A nanobody against a nucleotidyltransferase domain

Picture a phenylalanine on a helix, its ring ringed in turn by side chains from a nanobody. It belongs to our target, a polymerase beta nucleotidyltransferase domain-containing protein from Bacillota.

Here is the target: MQPELNINAVVEYLKEQTDLAAAYLFGSFARSRARRNSDVDIAILFSQPDGDKFARFERRLDLEIALEKVVRRPVQVVDLETASPVLQRQVRKYGILLLEKDHRRRVEFDVRSRRHYFDMQRVYRLRNEAILKTLGD

And here is the starting nanobody: QVQLVESGGGLVQPGGSLRLSCAASGSALSSLYTGWYRQAPGEQRESVASMNTDGNTRYADSVKGRFTISRDNAKNTVALQMNSLKPEDTAVYYCHAVRPIGYLNQRYWGQGTQVTVSS

In silico complex, binder last:
């Protein structure tokens, strides 16, 4: 039995933040596989693509702390732009869009993330084909 | 498991000083993001001072020039020197540490230490 998550309260909090372009729910809650000890996983896209790394890390921590009060369970906030291509794909595939304040930035990110993921897969495929040729010899 | 234990809180007059200390066990503080948060009654918990793994620091505007965060790697402690204390600094102060693992943040809190600034 999946625990309840107050998604409306999460969205209302995130709407008040002036530095977000988009936010997604991902992880076990987004896939309806949450357990009583599951974290709430939120991926964010900052309005500006660049920023001070230390300040942005602290901003994510502040969001986590505030959202934990809202949902009364541990929260993780991930910077989607700097996440691995695999994690970005997980968010694109299974994530639930909670907030979109900047449609153009979100779509541009989505296109870049898909392109990067396909480029990664092509490199792995070519490497695997080369390995199989050397083993066939 | 990282465990954090604060000490050094107390009652002090306006203009006074206190030094908070946070002893860590279970991990070296030099590998963690560390800092101090505070919470006054009826208010949200807010960041006061922080230090990243490289030793760079950040401060809330309300405490800049008055508070100093420092880390002692040999003792595995992080401290907050609080000078020129004001009544609005009255709060419970919490030691906080974060271990990033991949995209996740493992966050640890101390139990808190009360600081009261009163004439």
């Amino acid at each position: 039995m999946q625990p309840e998550l107050n998604i409306n309260a999460v969205v209302e909090y995130l709407k008040e933040q002036t530095d977000l372009a988009a936010a997604y729910l991902f992880g076990s809650f987004a896939r309806s596989r949450a357990r009583r000890n599951s974290d709430v996983d939120i991926a964010i896209l900052f309005s500006q693509p660049d920023g001070d790394k230390f300040a942005r890390f602290e901003r994510r921590l502040d969001l986590e702390i505030a959202l934990e009060k809202v949902v009364r369970r541990p929260v993780q906030v991930v910077d989607l732009e700097t996440a691995s291509p695999v994690l970005q794909r997980q968010v694109r595939k299974y994530g639930i869009l909670l907030l979109e304040k900047d449609h153009r930035r979100r779509v541009e990110f989505d296109v870049r993330s898909r392109r990067h993921y396909f480029d990664m897969q092509r490199v792995y495929r070519l490497r695997n084909e080369a390995i199989l040729k050397t083993l066939g010899d | 498991q990282v465990q954090l234990v604060e000490s050094g809180g107390g009652l002090v007059q306006p203009g006074g000083s206190l030094r908070l200390s946070c002893a860590a066990s279970g991990s070296a503080l030099s590998s963690l993001y560390t800092g101090w948060y505070r919470q006054a009654p009826g208010e949200q918990r807010e960041s006061v001072a922080s230090m990243n793994t490289d030793g760079n620091t950040r401060y809330a505007d309300s405490v800049k020039g008055r508070f100093t965060i420092s880390r002692d790697n040999a003792k595995n402690t992080v401290a907050l020197q609080m000078n020129s204390l004001k009544p609005e600094d009255t709060a419970v102060y919490y030691c906080h540490a974060v271990r990033p693992i991949g995209y996740l943040n493992q966050r640890y809190w101390g139990q808190g230490t009360q600081v009261t600034v009163s004439s």

Numbering runs straight along each chain, without an antibody scheme. Every structure and every shift in binding here comes from computation, not from experiment.

That ring is the target's Phe54, and the nanobody's CDR2 gathers around it. The target's helical surface continues through Phe57, Leu61 and Ile65, interspersed with acidic Glu58, Asp62, Glu64 and Glu68. The nanobody's CDR3 reaches beyond these to the target's Gln76, Val78, Phe26 and Leu87. We compare each variant with the best design so far, which we call the template.

We begin with A28P, Y33F and L104I. In CDR1, Ala28 makes no lasting contact, while Tyr33 rests on the target's Phe54 and Phe57. Leu104, in CDR3, lies against the target's Gln76. Predicted affinity is higher, and all three swaps enter the template. Phe33 adds the target's Glu58 and Leu61 to its neighbours, although the binder's Val98 lets go of Phe57. Pro28 and Ile104 do much as their predecessors did. Shedding a hydroxyl may help the ring settle on this greasy patch, but we cannot divide up the credit.

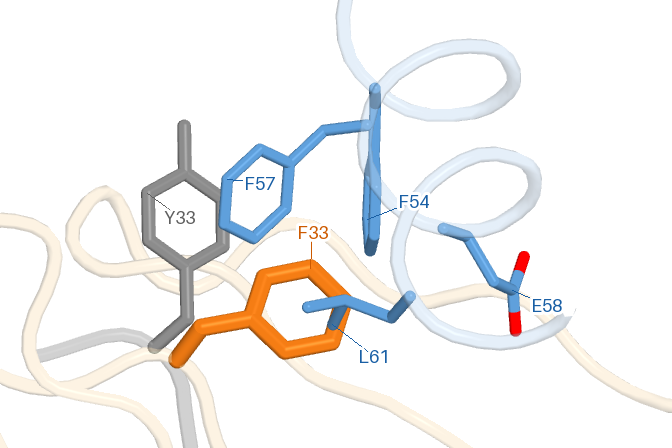
Y33F beside the target's Phe54, Phe57, Glu58 and Leu61, with the old side chain gray, the new one orange and the target's residues blue. Here and below, any dashes link polar atoms that lie close in one sampled model; the discussion ignores those that don't recur across predictions.

Next is P100V, in CDR3, where the proline only grazes the target's Phe57. This variant comes out ahead in the prediction and becomes the template. Val100 now sits properly against that ring, which probably buries more nonpolar surface. At the target's Glu58, the binder's Arg58 draws closer and its Ser47 loses a hydrogen bond.

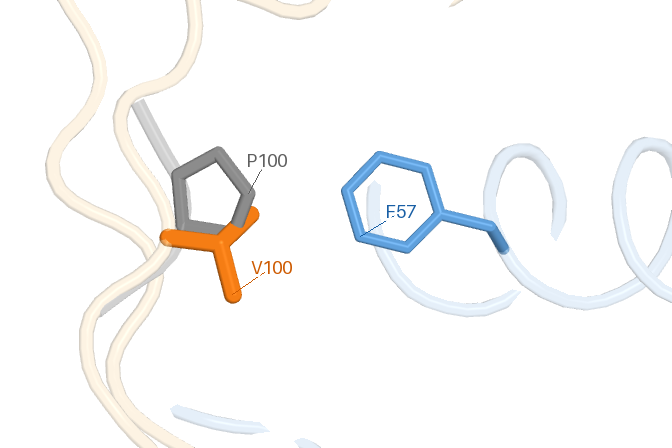
P100V next to the target's Phe57.

Now take R58E, V98P and I104S. Arg58, in CDR2, lies over the target's Phe54 and Ala55 and forms a salt bridge with its Glu58. In CDR3, Val98 touches the target's Leu61 and Ile104 its Gln76. Predicted affinity is far lower, and no reliable binding pose emerges. Setting one glutamate opposite another is a plausible cause, though proline could also distort the loop and serine offers little to bury.

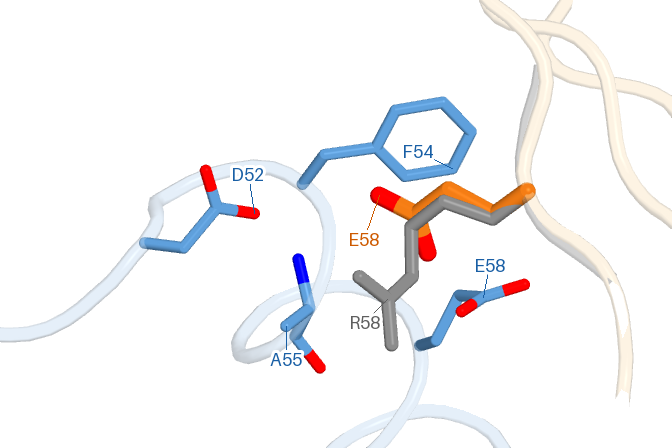
R58E near the target's Asp52, Phe54, Ala55 and Glu58, with the variant overlaid on the template's pose.

With Y103W we turn to the CDR3 tyrosine that nestles among the target's Phe26, Val78 and Leu87. Predicted affinity is essentially unchanged, so the tyrosine stays. Tryptophan meets the same residues, suggesting that either large ring can serve.

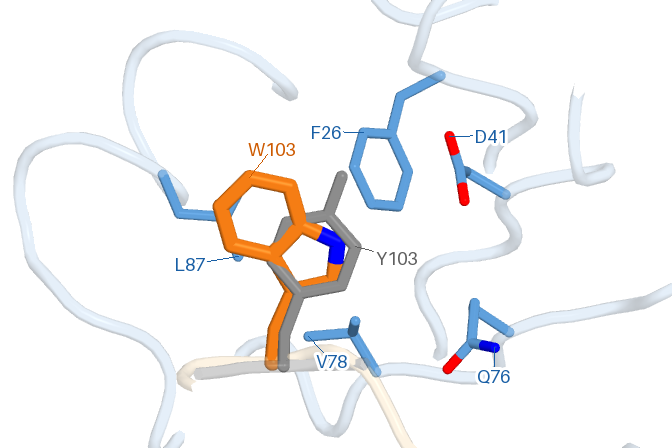
Y103W among the target's Phe26, Asp41, Gln76, Val78 and Leu87.

Consider S50T with R107W. Ser50, in CDR2, touches the target's Phe54 and hydrogen-bonds to its Glu58. Arg107, in CDR3, makes salt bridges to the target's Glu64 and Glu68 and a hydrogen bond to the backbone of Val75. The pair comes out far behind in the prediction. Thr50 keeps the serine's contacts. Trp107 leans on the target's Leu61 and Ile65 and hydrogen-bonds to Glu64, but gives up the salt bridges and the backbone bond. Its bulk may be a poor trade for them, though the threonine could share the blame.

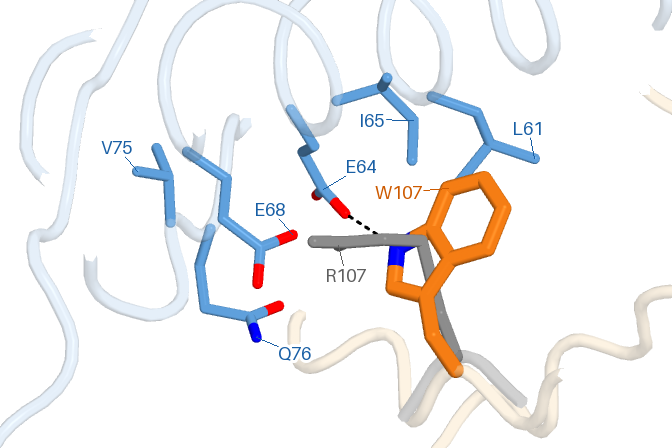
R107W by the target's Leu61, Glu64, Ile65, Glu68, Val75 and Gln76.

Another variant combines F33L, R58G and N105K. The binder's Phe33 covers the target's Phe54, Phe57, Glu58 and Leu61, and its Arg58 pairs with that glutamate. Asn105, in CDR3, touches the target's Phe57 and Leu61 and hydrogen-bonds to Glu64 and, through backbone, to Gln76. Here predicted affinity is much lower, and the model cannot place the nanobody with confidence. Three well-connected side chains change at once, and any of them could be responsible.

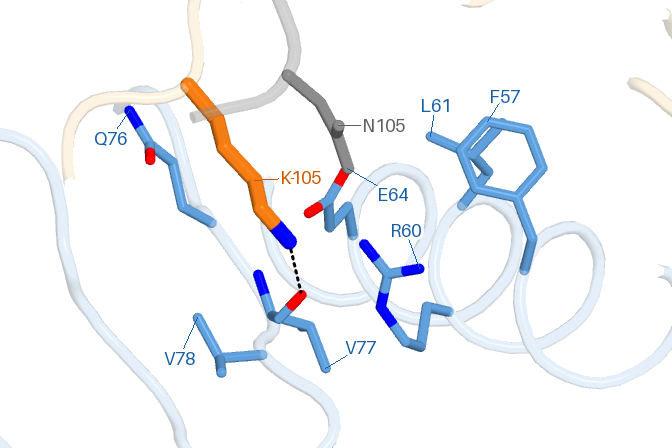
N105K with the target's Phe57, Arg60, Leu61, Glu64, Gln76, Val77 and Val78.

I104V trims a carbon from the CDR3 residue resting on the target's Gln76. The variant comes out level in the prediction, and we keep isoleucine. Valine still reaches the glutamine, so the extra carbon seems to add little.

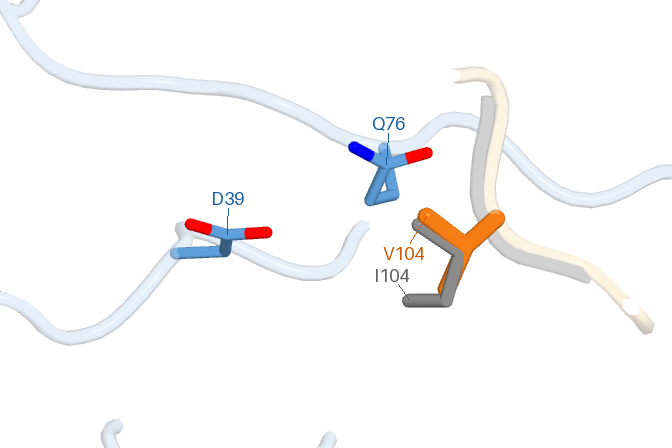
I104V near the target's Asp39 and Gln76.

Back in CDR2, we have N56V and R58Y. Both old residues touch the target's Phe54, and the arginine also has Ala55 and its salt bridge to Glu58. Predicted affinity is lower. Both newcomers still meet Phe54, but Tyr58 leaves Ala55 and can only lean on the glutamate. The missing charge pair is the likeliest explanation, although the valine is never tried alone.

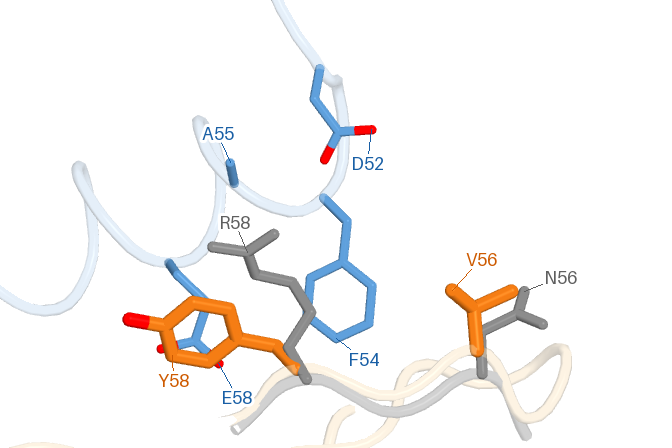
R58Y and N56V around the target's Asp52, Phe54, Ala55 and Glu58.

What about F33W, T57I and I104Y? The binder's Phe33 spans the target's helix from Phe54 to Leu61, Thr57 in CDR2 just brushes Phe54, and Ile104 rests on Gln76. This combination comes out behind in the prediction. Trp33 loses the target's Glu58 and Leu61, Ile57 stays peripheral, and Tyr104 adds Val78. The binder's Tyr103 gains a backbone hydrogen bond with the target's Arg60 but leaves Phe26, and its Asn105 sits less snugly against Glu64. The larger rings may be nudging their neighbours out of place.

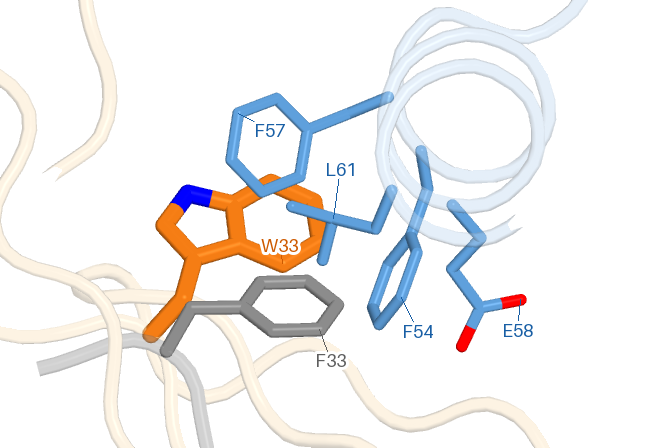
F33W against the target's Phe54, Phe57, Glu58 and Leu61.

R107F, by itself, replaces the CDR3 arginine that engages the target's Glu64, Glu68 and Val75 backbone. Predicted affinity is lower than the template's. Phenylalanine lies against the target's Leu61, Glu64 and Ile65, while the binder's Asn105 slips off Phe57. A ring with no polar group apparently cannot make up for the bonds it forfeits.

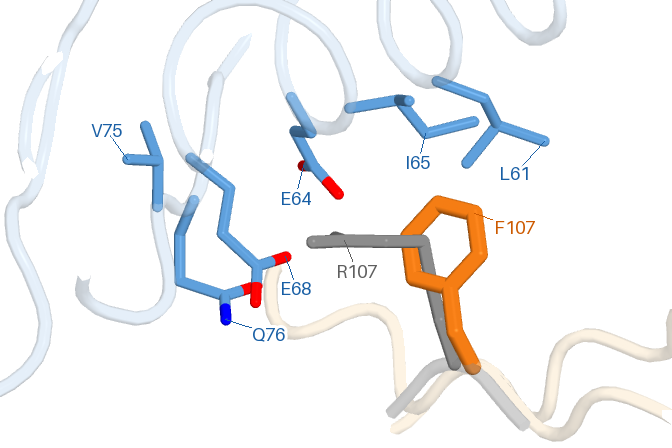
R107F beside the target's Leu61, Glu64, Ile65, Glu68, Val75 and Gln76.

Then come M51Y, T57V and R107K. The two CDR2 residues hardly reach the target's Phe54, whereas Arg107 is tied to Glu64, Glu68 and Val75. There is no real change in predicted affinity, and the template stands. Tyr51 and Val57 remain on the margin, and the binder's Asn105 loses the target's Phe57. Lysine preserves the salt bridges and the backbone hydrogen bond, which probably lets it stand in for arginine.

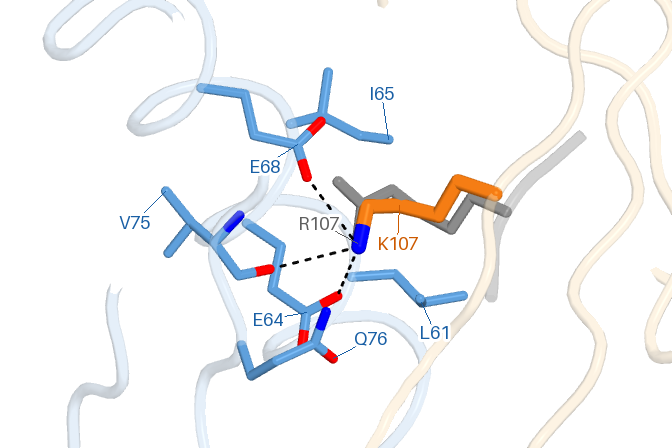
R107K facing the target's Leu61, Glu64, Ile65, Glu68, Val75 and Gln76.

M51L alters only that CDR2 methionine at the fringe of the target's Phe54. It comes out about even in the prediction and is not adopted. Leucine is just as remote, so this side chain seems to have little say in the interface.

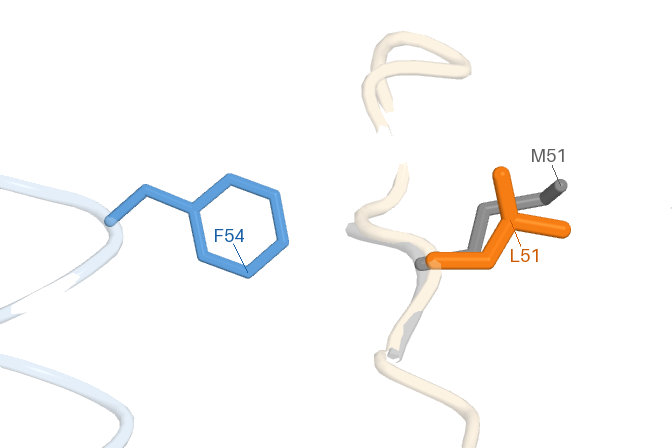
M51L near the target's Phe54.

In Y103T, a small residue replaces the CDR3 ring that touches the target's Phe26, Val78 and Leu87. The prediction puts this variant behind. Threonine retains only Val78, and is presumably too short to fill the hydrophobic space.

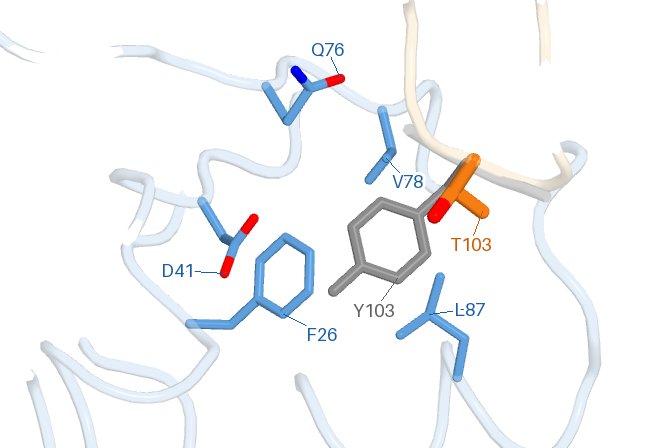
Y103T with the target's Phe26, Asp41, Gln76, Val78 and Leu87.

R107N puts a short amide where the binder's arginine bonds to the target's Glu64, Glu68 and Val75. Predicted affinity comes out lower. Asparagine scarcely reaches the target's Leu61 and Glu64, so it appears to surrender the arginine's interactions and offer nothing in exchange.

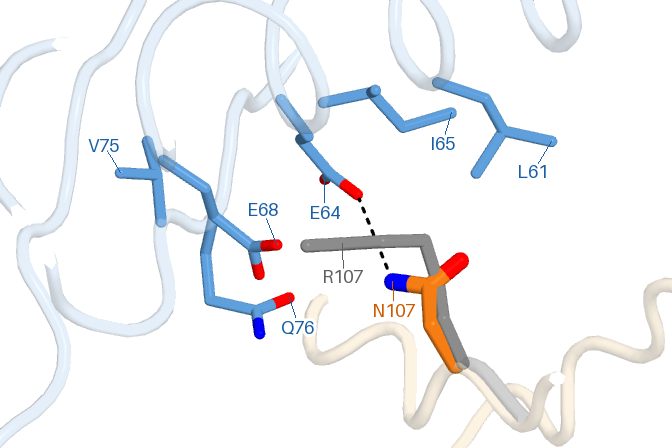
R107N near the target's Leu61, Glu64, Ile65, Glu68, Val75 and Gln76.

Y103L offers an aliphatic side chain in place of the CDR3 tyrosine lying against the target's Phe26, Val78 and Leu87. It comes out behind in the prediction. Leucine holds Val78 and Leu87 but misses Phe26, and the binder's Arg107 loses its bond to the target's Val75. Being hydrophobic seems insufficient here without the reach of a ring.

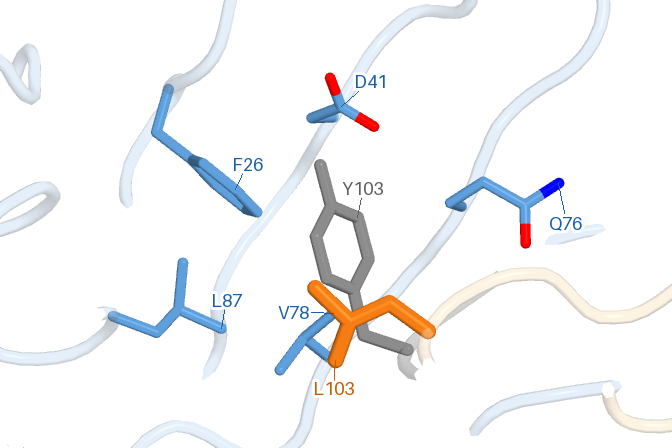
Y103L amid the target's Phe26, Asp41, Gln76, Val78 and Leu87.

Now pair S31T with Y103W. Ser31, in CDR1, has no persistent partner, and Tyr103 sits among the target's Phe26, Val78 and Leu87. Predicted affinity stays about the same, as does the template. Thr31 finds no partner either. Trp103 keeps the tyrosine's neighbours and this time also touches the target's Asp41 and Gln76, a reminder that extra contacts need not bring a gain.

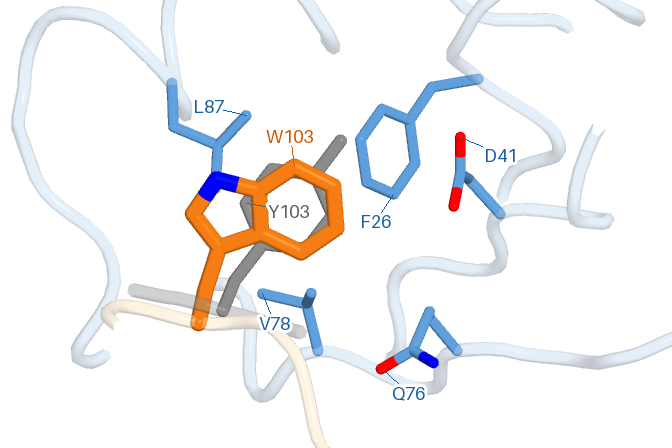
Y103W shown with the target's Phe26, Asp41, Gln76, Val78 and Leu87.

Q106T and R107H change adjacent CDR3 residues. Gln106 has no regular contact with the target, while Arg107 holds its Glu64, Glu68 and Val75 backbone. Predicted affinity is higher, and both swaps join the template. Thr106 stays clear of the target. His107 drops the salt bridges and the backbone bond, but rests on the target's Leu61 and Ile65 and hydrogen-bonds to Glu64. Tryptophan made those same contacts in a variant that fared badly, so contacts alone do not explain this. The smaller ring may fit more comfortably, or threonine may favor the bound shape of the loop.

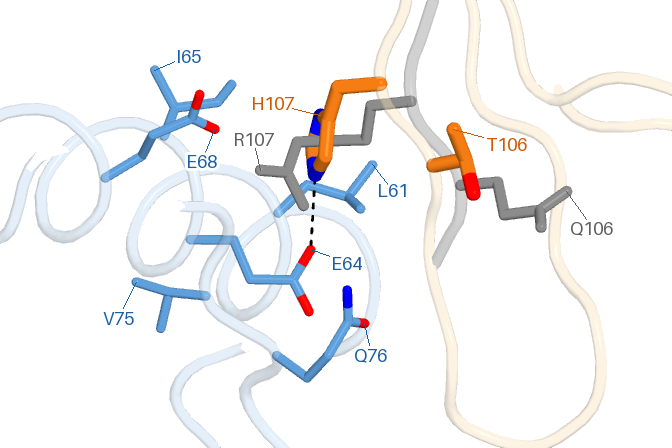
R107H and Q106T by the target's Leu61, Glu64, Ile65, Glu68, Val75 and Gln76.

Take F33Y together with R58Y. The binder's Phe33 covers the target's Phe54, Phe57, Glu58 and Leu61, and its Arg58 meets Phe54 and Ala55 and pairs with Glu58. The variant comes out well behind in the prediction, and the nanobody docks differently. Tyr33 now touches the target's Ile65 and Lys69, while Tyr58 lies by Asp39 and Pro74 and hydrogen-bonds to Gln76. Each tyrosine has appeared before without such a move, so perhaps it takes both to loosen the hold around the target's Phe54.

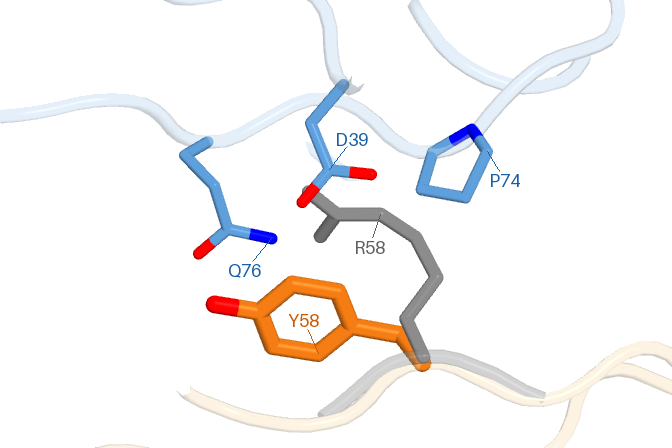
R58Y with the target's Asp39, Pro74 and Gln76, the old binder superimposed on the new pose.

The best design overall carries A28P, Y33F, P100V, L104I, Q106T and R107H. Its predicted affinity is far higher than that of the starting nanobody, and its interface is modelled with confidence.

Its sequence is: QVQLVESGGGLVQPGGSLRLSCAASGSPLSSLFTGWYRQAPGEQRESVASMNTDGNTRYADSVKGRFTISRDNAKNTVALQMNSLKPEDTAVYYCHAVRVIGYINTHYWGQGTQVTVSS

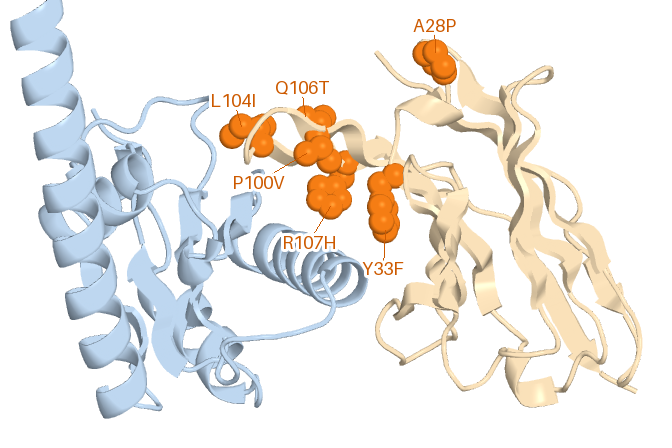
The final complex, with the target pale blue, the binder pale orange and the side chains that differ from the start as orange spheres.

So what does this target want? The predictions favor close nonpolar cover for its Phe54, Phe57 and Leu61, supplied by the binder's Phe33, Val98 and Val100, with Ser50, Asn52 and Asn56 completing the surround of Phe54. They favor arginine at binder position 58, opposite the target's Glu58. Every variant lacking it falls behind, though each carries other swaps too. At position 103 they favor a large aromatic, tyrosine or tryptophan, reaching the target's Phe26, Val78 and Leu87. Isoleucine and valine serve alike at 104, and the binder's Asn105 links the target's Glu64 and Gln76.

At binder position 107, the predictions favor a side chain that can bond to the target's Glu64 without great bulk. Arginine and lysine both serve, and histidine, with Thr106 beside it, does best. In the framework, Tyr37 hydrogen-bonds to the target's Asp62 and joins Trp109 on Ile65, while Arg45 sits near the like charge of the target's Lys69, but none of these is varied.

What the predictions discourage is a smaller side chain at 103, phenylalanine or asparagine at 107 and, less certainly, tryptophan at 33 or 107. Above all, they warn against giving up the binder's Phe33 and Arg58 together.